# Substitutions in a helical minibinder against a uracil-DNA glycosylase-like domain

The target is a bacterial protein containing a uracil-DNA glycosylase-like domain, and the sequence here may cover just one domain of it. The site is made mostly of loops, with a few residues from helices and a strand.

Target sequence: MHCRSFPPIASPGSWVLILGTMPGKVSLREQQYYAHPQNLFWRITAEILGFDATSAYPLRVSSLKDHGVALWDVLQSCTRESSLDADIVAHTIVPNDFGRFFTACPDIRRVCFNGAKAAALYARHVKPFLQDAPTVEYVQLPSTSPANAAIPRADKLRAWSVIKHNA

Starting minibinder, 72 residues: MNLEEAEYEFEELMNEFADGVAYYEQKRAAGASRGTLRHLMNSVLDLRAKVKVSKKRVARLAREDRARKAQQ

Here is the predicted structure of the unmutated complex.
């Protein structure tokens, strides 16, 4: 199964970039970031930034951009042996072109990973190959998955607050 | 629970497990107490058990789905 990620949500003035691994099955079907109704991404970001998580997708996208938040994924494309991210065929991984992205969005100061898998893939497939590495802070955030047996919801919210601009 | 729902649950449990391991290692490196580390490890092991159960469910539902489609 060949999978291709979405174009980034971004503005030239974006200051923080949030990265997942790759869109999930529901997100690919709906052509929307984090479309699965059980994923907490929109609820968490809405709570932190102060927008309505139940609004239509274009309005939620506008709200991210208004707060200087860019959204993308580490992988541009890959092949999976099943529909599961756990079955990604490693030699088929094509990362997104982050060099071009950072040139288009020069004000990025923070790169946040939605979960440990995204951080690991970026460290392996992107960071060593950036020619003009940006001066950014890299932050691994707990994933927006609905379960929180290891990490309480309040701790997830505190960690994710780094996406908010400090005055 | 259908196959799509089981697949989503499995992927989310895998994400939670990876996050739990990373969080445990972070706290260990920061010098967290033995009691804190024990609590976190218990949570990680619980997630590992849930991942294993979820993986078996996905495999069963995938076999049933293939069998159903082969009869069409």

Every structure and outcome here comes from computer prediction, and none has been measured in an assay. Each mutant is compared with the parent sequence, meaning the best design up to that point. Substitutions are always in the binder.

## The middle of helix 1

The first mutant combines E11->F, N15->W and D19->E, and predicted binding is far weaker. In the parent, binder E11 hydrogen bonds to the backbone of target D85 and A86 and pairs with target K117. Binder D19 hydrogen bonds to target A116 and S143, while binder N15 makes little contact. The mutant cannot be placed reliably. Its aromatic rings may crowd the polar loops, or the longer acid may overshoot its partners, but these effects cannot be separated.

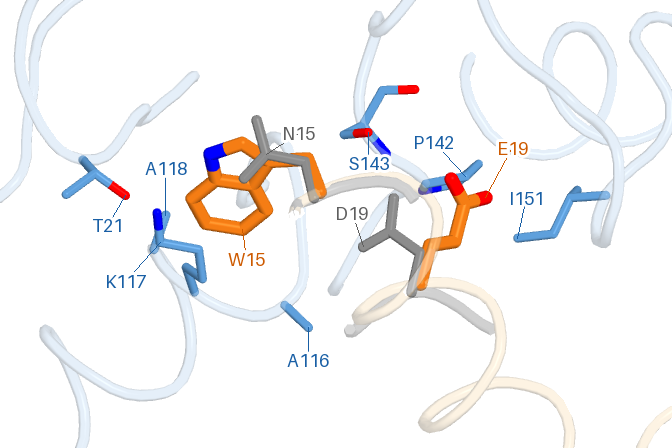
D19->E and N15->W laid onto the parent's pose near target A116, K117, P142 and S143, with old side chains gray, new ones orange and target residues blue. In every panel, a dashed line is a polar contact in that particular model; the text counts only contacts that most of the models share.

With E11->N, N15->Y and A22->G, predicted binding is weaker, so the starting sequence stays. Binder A22 only grazes target A116 and Q140, and again no dependable arrangement emerges for the mutant. Asparagine shortens the reach of position 11, tyrosine adds bulk, and glycine tends to destabilize helices. Any of these could contribute.

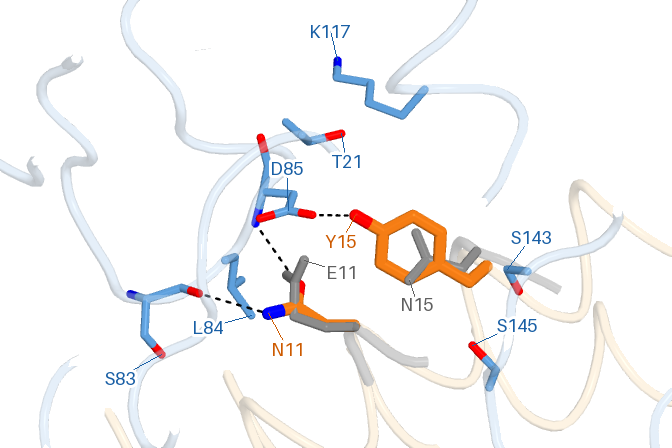
E11->N and N15->Y beside target L84, D85, K117, S143 and S145.

E16->N makes predicted binding stronger and is carried forward. The glutamate lies against target S145 and A147 and forms a salt bridge with target K156. Asparagine trades these for a hydrogen bond to the backbone of target P146. Elsewhere, binder N15 gains a hydrogen bond to target S145, and binder Y23 meets target P152. A neutral amide, which can both donate and accept hydrogen bonds, probably suits this uncharged loop better than a carboxylate does.

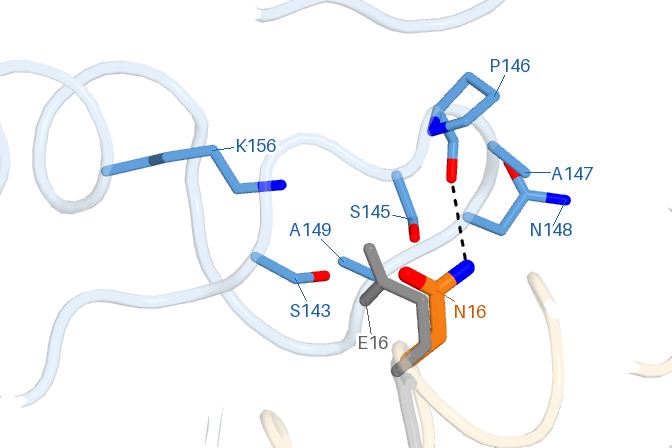
E16->N with target S145, P146, A147, N148 and K156.

## Helix 2 and the flanking contacts of helix 1

Predicted binding is stronger with L40->I, in helix 2, and this substitution joins the parent sequence. Both side chains only brush target A150, so the contacts do not explain the gain.

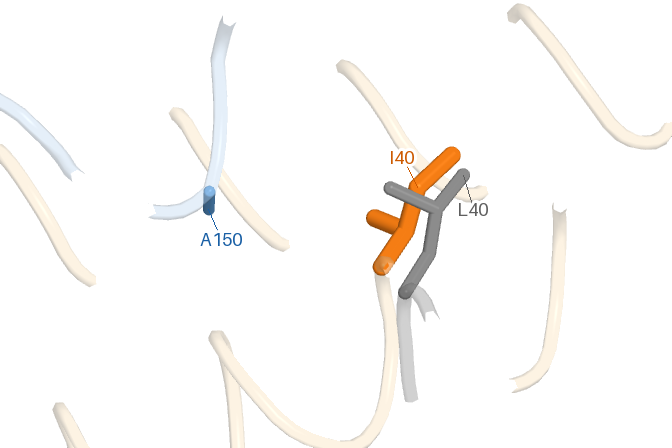
L40->I next to target A150.

E4->K, near the start of helix 1, leaves predicted binding far weaker. Binder E4 rests against target K25 and forms salt bridges with target K25 and R29. The mutant has no reliable modelled position, plausibly because lysine brings a positive charge to an already positive patch. E4 stays.

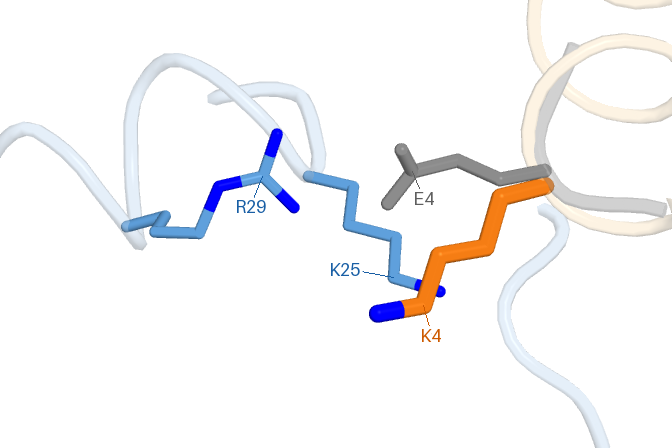
E4->K laid onto the parent's pose, with target K25 and R29.

Lengthening the amide with N16->Q leaves predicted binding about the same, and N16 is retained. Glutamine loses the hydrogen bond to the backbone of target P146 but keeps the parent's packing and backbone hydrogen bond with target N148. The P146 bond therefore looks dispensable, and the earlier gain may owe more to replacing the charge with an amide.

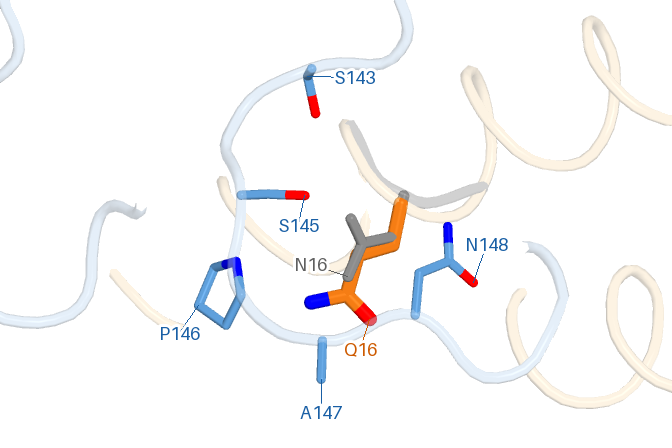
N16->Q beside target P146, A147 and N148.

V58->I, in helix 2, makes no real difference to predicted binding and is not kept. Either residue sits at the fringe of target L84, where an extra methyl group appears to add nothing useful.

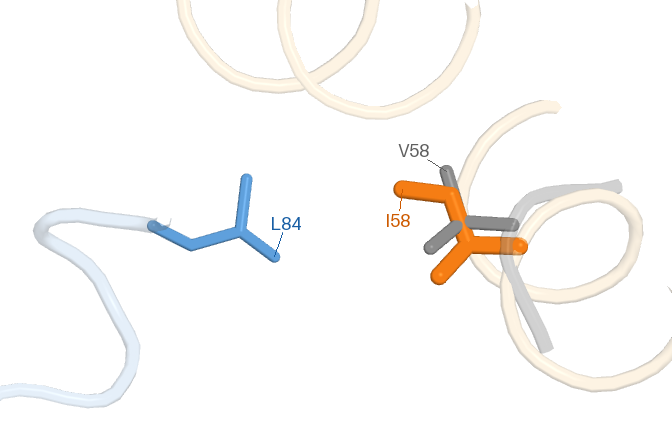
V58->I near target L84.

## The N-terminal turns of helix 1

With E7->Y, predicted binding is far weaker. Binder E7 hydrogen bonds to target S83 and lies against target L84, whereas the mutant has no trustworthy placement. A rigid ring probably cannot reproduce the way glutamate fits this loop, so E7 remains.

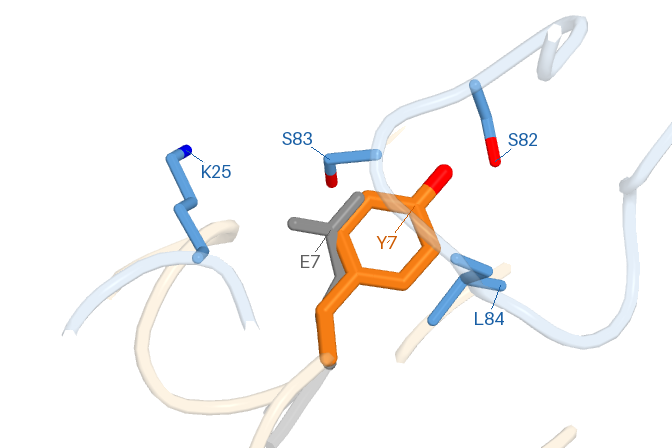
E7->Y laid onto the parent's pose, with target K25, S82, S83 and L84.

E4->D leaves predicted binding essentially unchanged, and the parent keeps E4. The shorter aspartate still forms a salt bridge with target K25, though it loses the packing there and the bridge to target R29. Set beside the lysine mutant, this suggests that charge matters more than length at position 4.

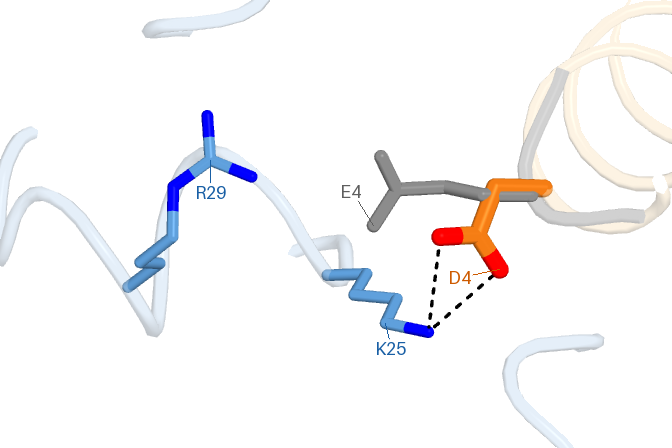
E4->D facing target K25 and R29.

The E12->T mutant has stronger predicted binding and becomes the parent sequence. Glutamate touches target S145 and P146 and hydrogen bonds to the serine, while threonine keeps only the proline contact. Meanwhile, binder Y8 regains a hydrogen bond to the backbone of target N39 and comes against target P146. A smaller, uncharged side chain may let the helix settle better here, outweighing the lost bond.

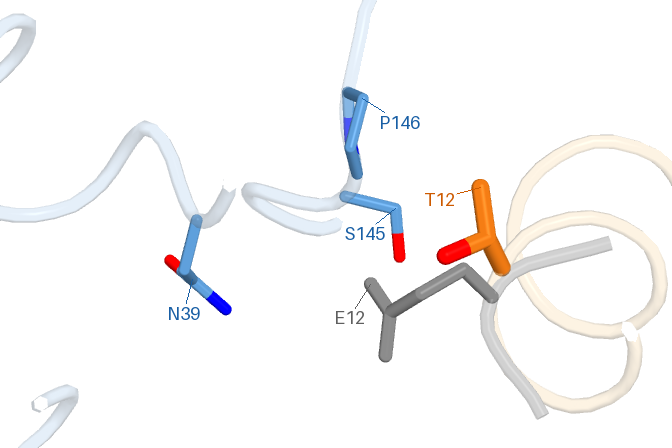
E12->T with target N39, S145 and P146.

Predicted binding holds level with E11->Q, so the parent is unchanged. Glutamine preserves the hydrogen bond to the backbone of target D85 and the packing against it, and removes a negative charge close to that aspartate. It also loses contact with target L84, which may offset any relief from repulsion.

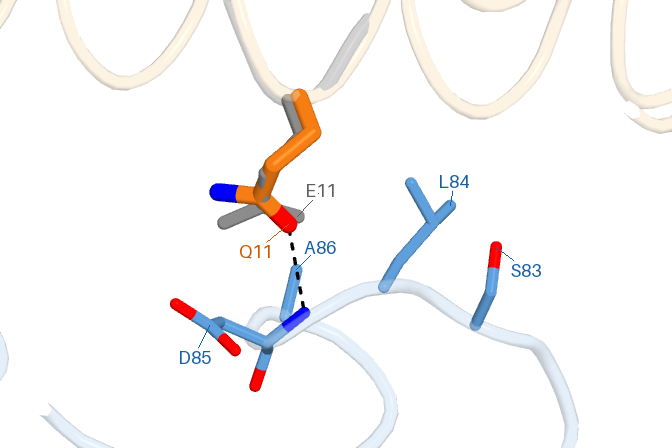
E11->Q beside target L84, D85 and A86.

Combining F10->L, E11->Q and S43->A gives stronger predicted binding, and all three are carried forward. Leucine lies against target L84 as phenylalanine does, and glutamine again bonds to the backbone of target D85 without the like charge. In helix 2, alanine takes over the serine's contact with target A150. Binder E7 gains a hydrogen bond to the backbone of target S83, while binder Y8 loses its contact with target P146.

Since E11->Q alone changes little, the gain presumably involves one or both of the other substitutions, perhaps together with it. Leucine and alanine both favor helices and suit nonpolar partners, but neither is tested alone.

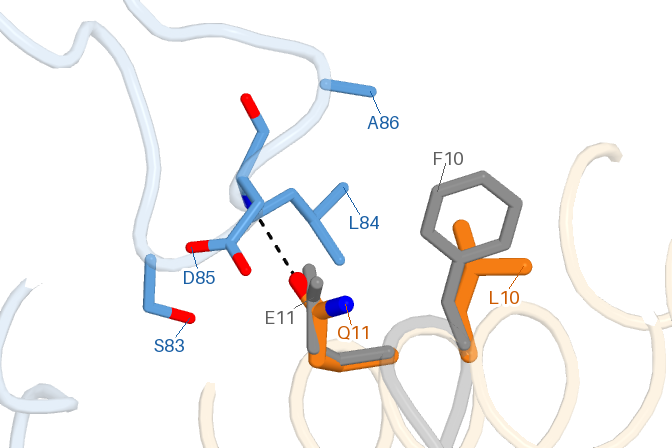
F10->L and E11->Q against target S83, L84, D85 and A86.

## Along helix 1 and across to helix 2

K27->R, toward the far end of helix 1, gives about the same predicted binding and is not adopted. Both residues form a salt bridge with target D155, so either positive group seems to serve.

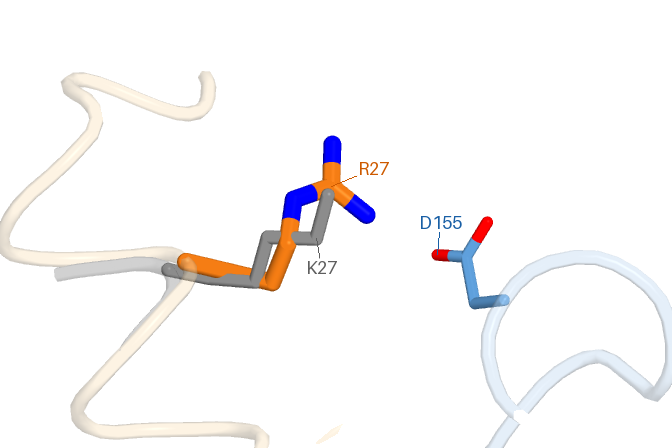
K27->R opposite target D155.

Predicted binding becomes far weaker with D19->F. The parent's aspartate nestles against target P142 and S143, hydrogen bonding to both the backbone and the side chain of that serine. The mutant cannot be positioned with confidence. A phenyl ring cannot make those bonds and needs much more room, which likely explains the loss. D19 stays.

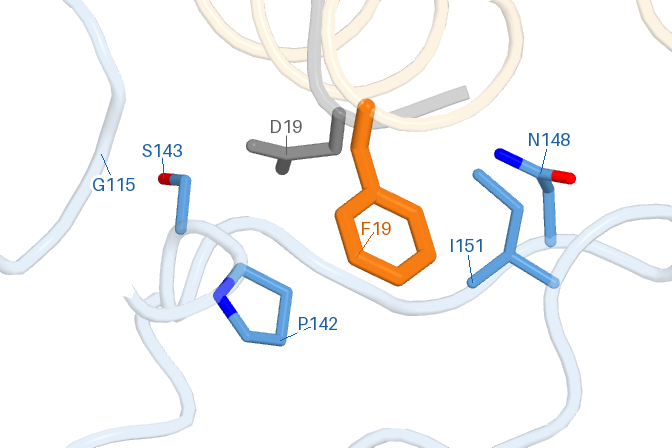
D19->F among target G115, P142, S143, N148 and I151.

Trimming the ring with Y8->A makes predicted binding weaker, so tyrosine is retained. It lies against target H36 and Q38 and hydrogen bonds to the backbone of target N39, whereas alanine scarcely reaches H36. A new contact between binder M14 and target A86 apparently does not make up for this.

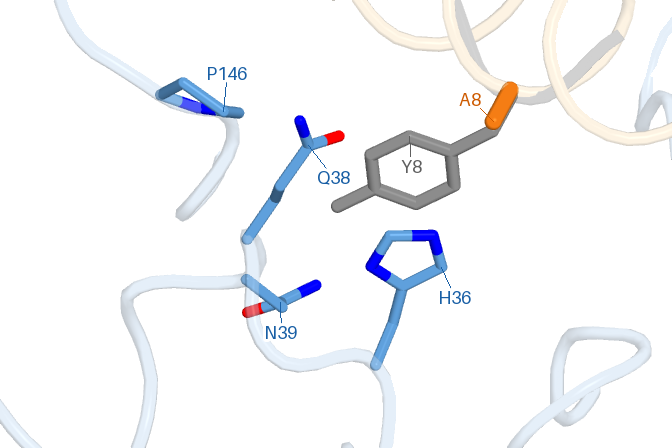
Y8->A with target H36, Q38, N39 and P146.

K27->H has little effect on predicted binding, and K27 remains. Histidine gives up the salt bridge and hardly contacts target D155, which suggests that this ion pair contributes little.

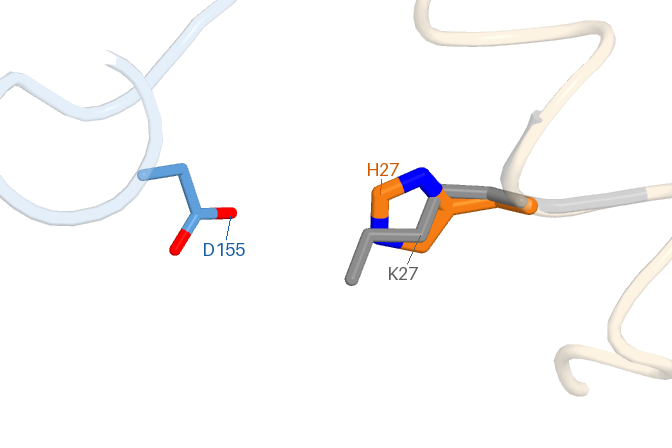
K27->H near target D155.

Together, L10->R, M14->F and A43->M make predicted binding weaker, and none is kept. Arginine maintains contact with target L84 and adds a salt bridge to target D87, while methionine at 43 reaches target A149 as well as A150. Binder Q11 also picks up target L84. However, position 14 loses its faint contact with target A86, and binder E7 loses its bond to the backbone of target S83. The helix may sit less well on that loop despite the added contacts, though no single substitution can be blamed.

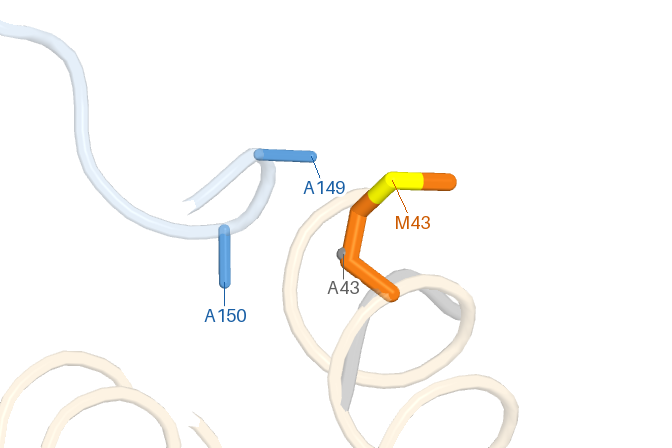
A43->M beside target A149 and A150.

## The interface as a whole

The best design carries F10->L, E11->Q, E12->T, E16->N, L40->I and S43->A, and its predicted binding is far stronger than that of the starting sequence. Its interface is modelled with confidence.

Final sequence: MNLEEAEYELQTLMNNFADGVAYYEQKRAAGASRGTLRHIMNAVLDLRAKVKVSKKRVARLAREDRARKAQQ

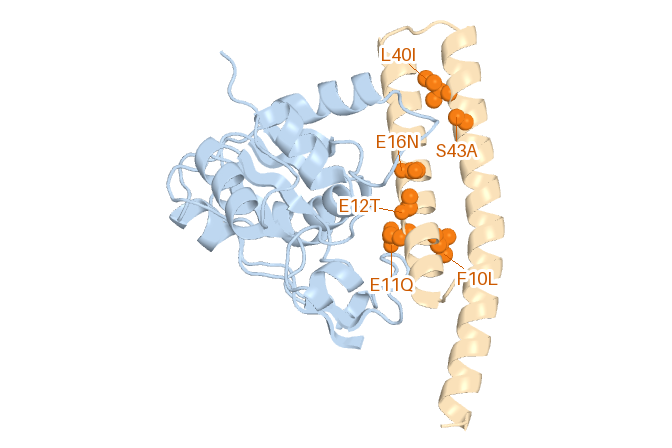
The final complex, with the target pale blue, the binder pale orange and side chains that differ from the start as orange spheres.

The predictions favor a binder whose first helix carries most of the interface, with positions 4, 7, 8 and 19 as the clearest anchors. They favor an acid of either length at 4, facing target K25 and R29, and glutamate at 7 against target S83 and L84. Tyrosine at 8 covers target H36, Q38 and N39, and aspartate at 19 bonds to target S143.

Along the target loop from S145 to N148, uncharged polar residues are preferred to glutamate: threonine at binder position 12, and asparagine or glutamine at 16. Leucine at 10, glutamine at 11 and alanine at 43 are favored as a set, and isoleucine at 40 helps for no evident reason. Positions 27 and 58 tolerate the substitutions tried.

The changes to avoid, on these predictions, are a positive charge at 4, an aromatic ring at 7 or 19, and cutting position 8 down to alanine. Aromatics at 15, and the larger residues tried at 10, 14 and 43 in the last mutant, also deserve caution, although that evidence comes only from combined substitutions.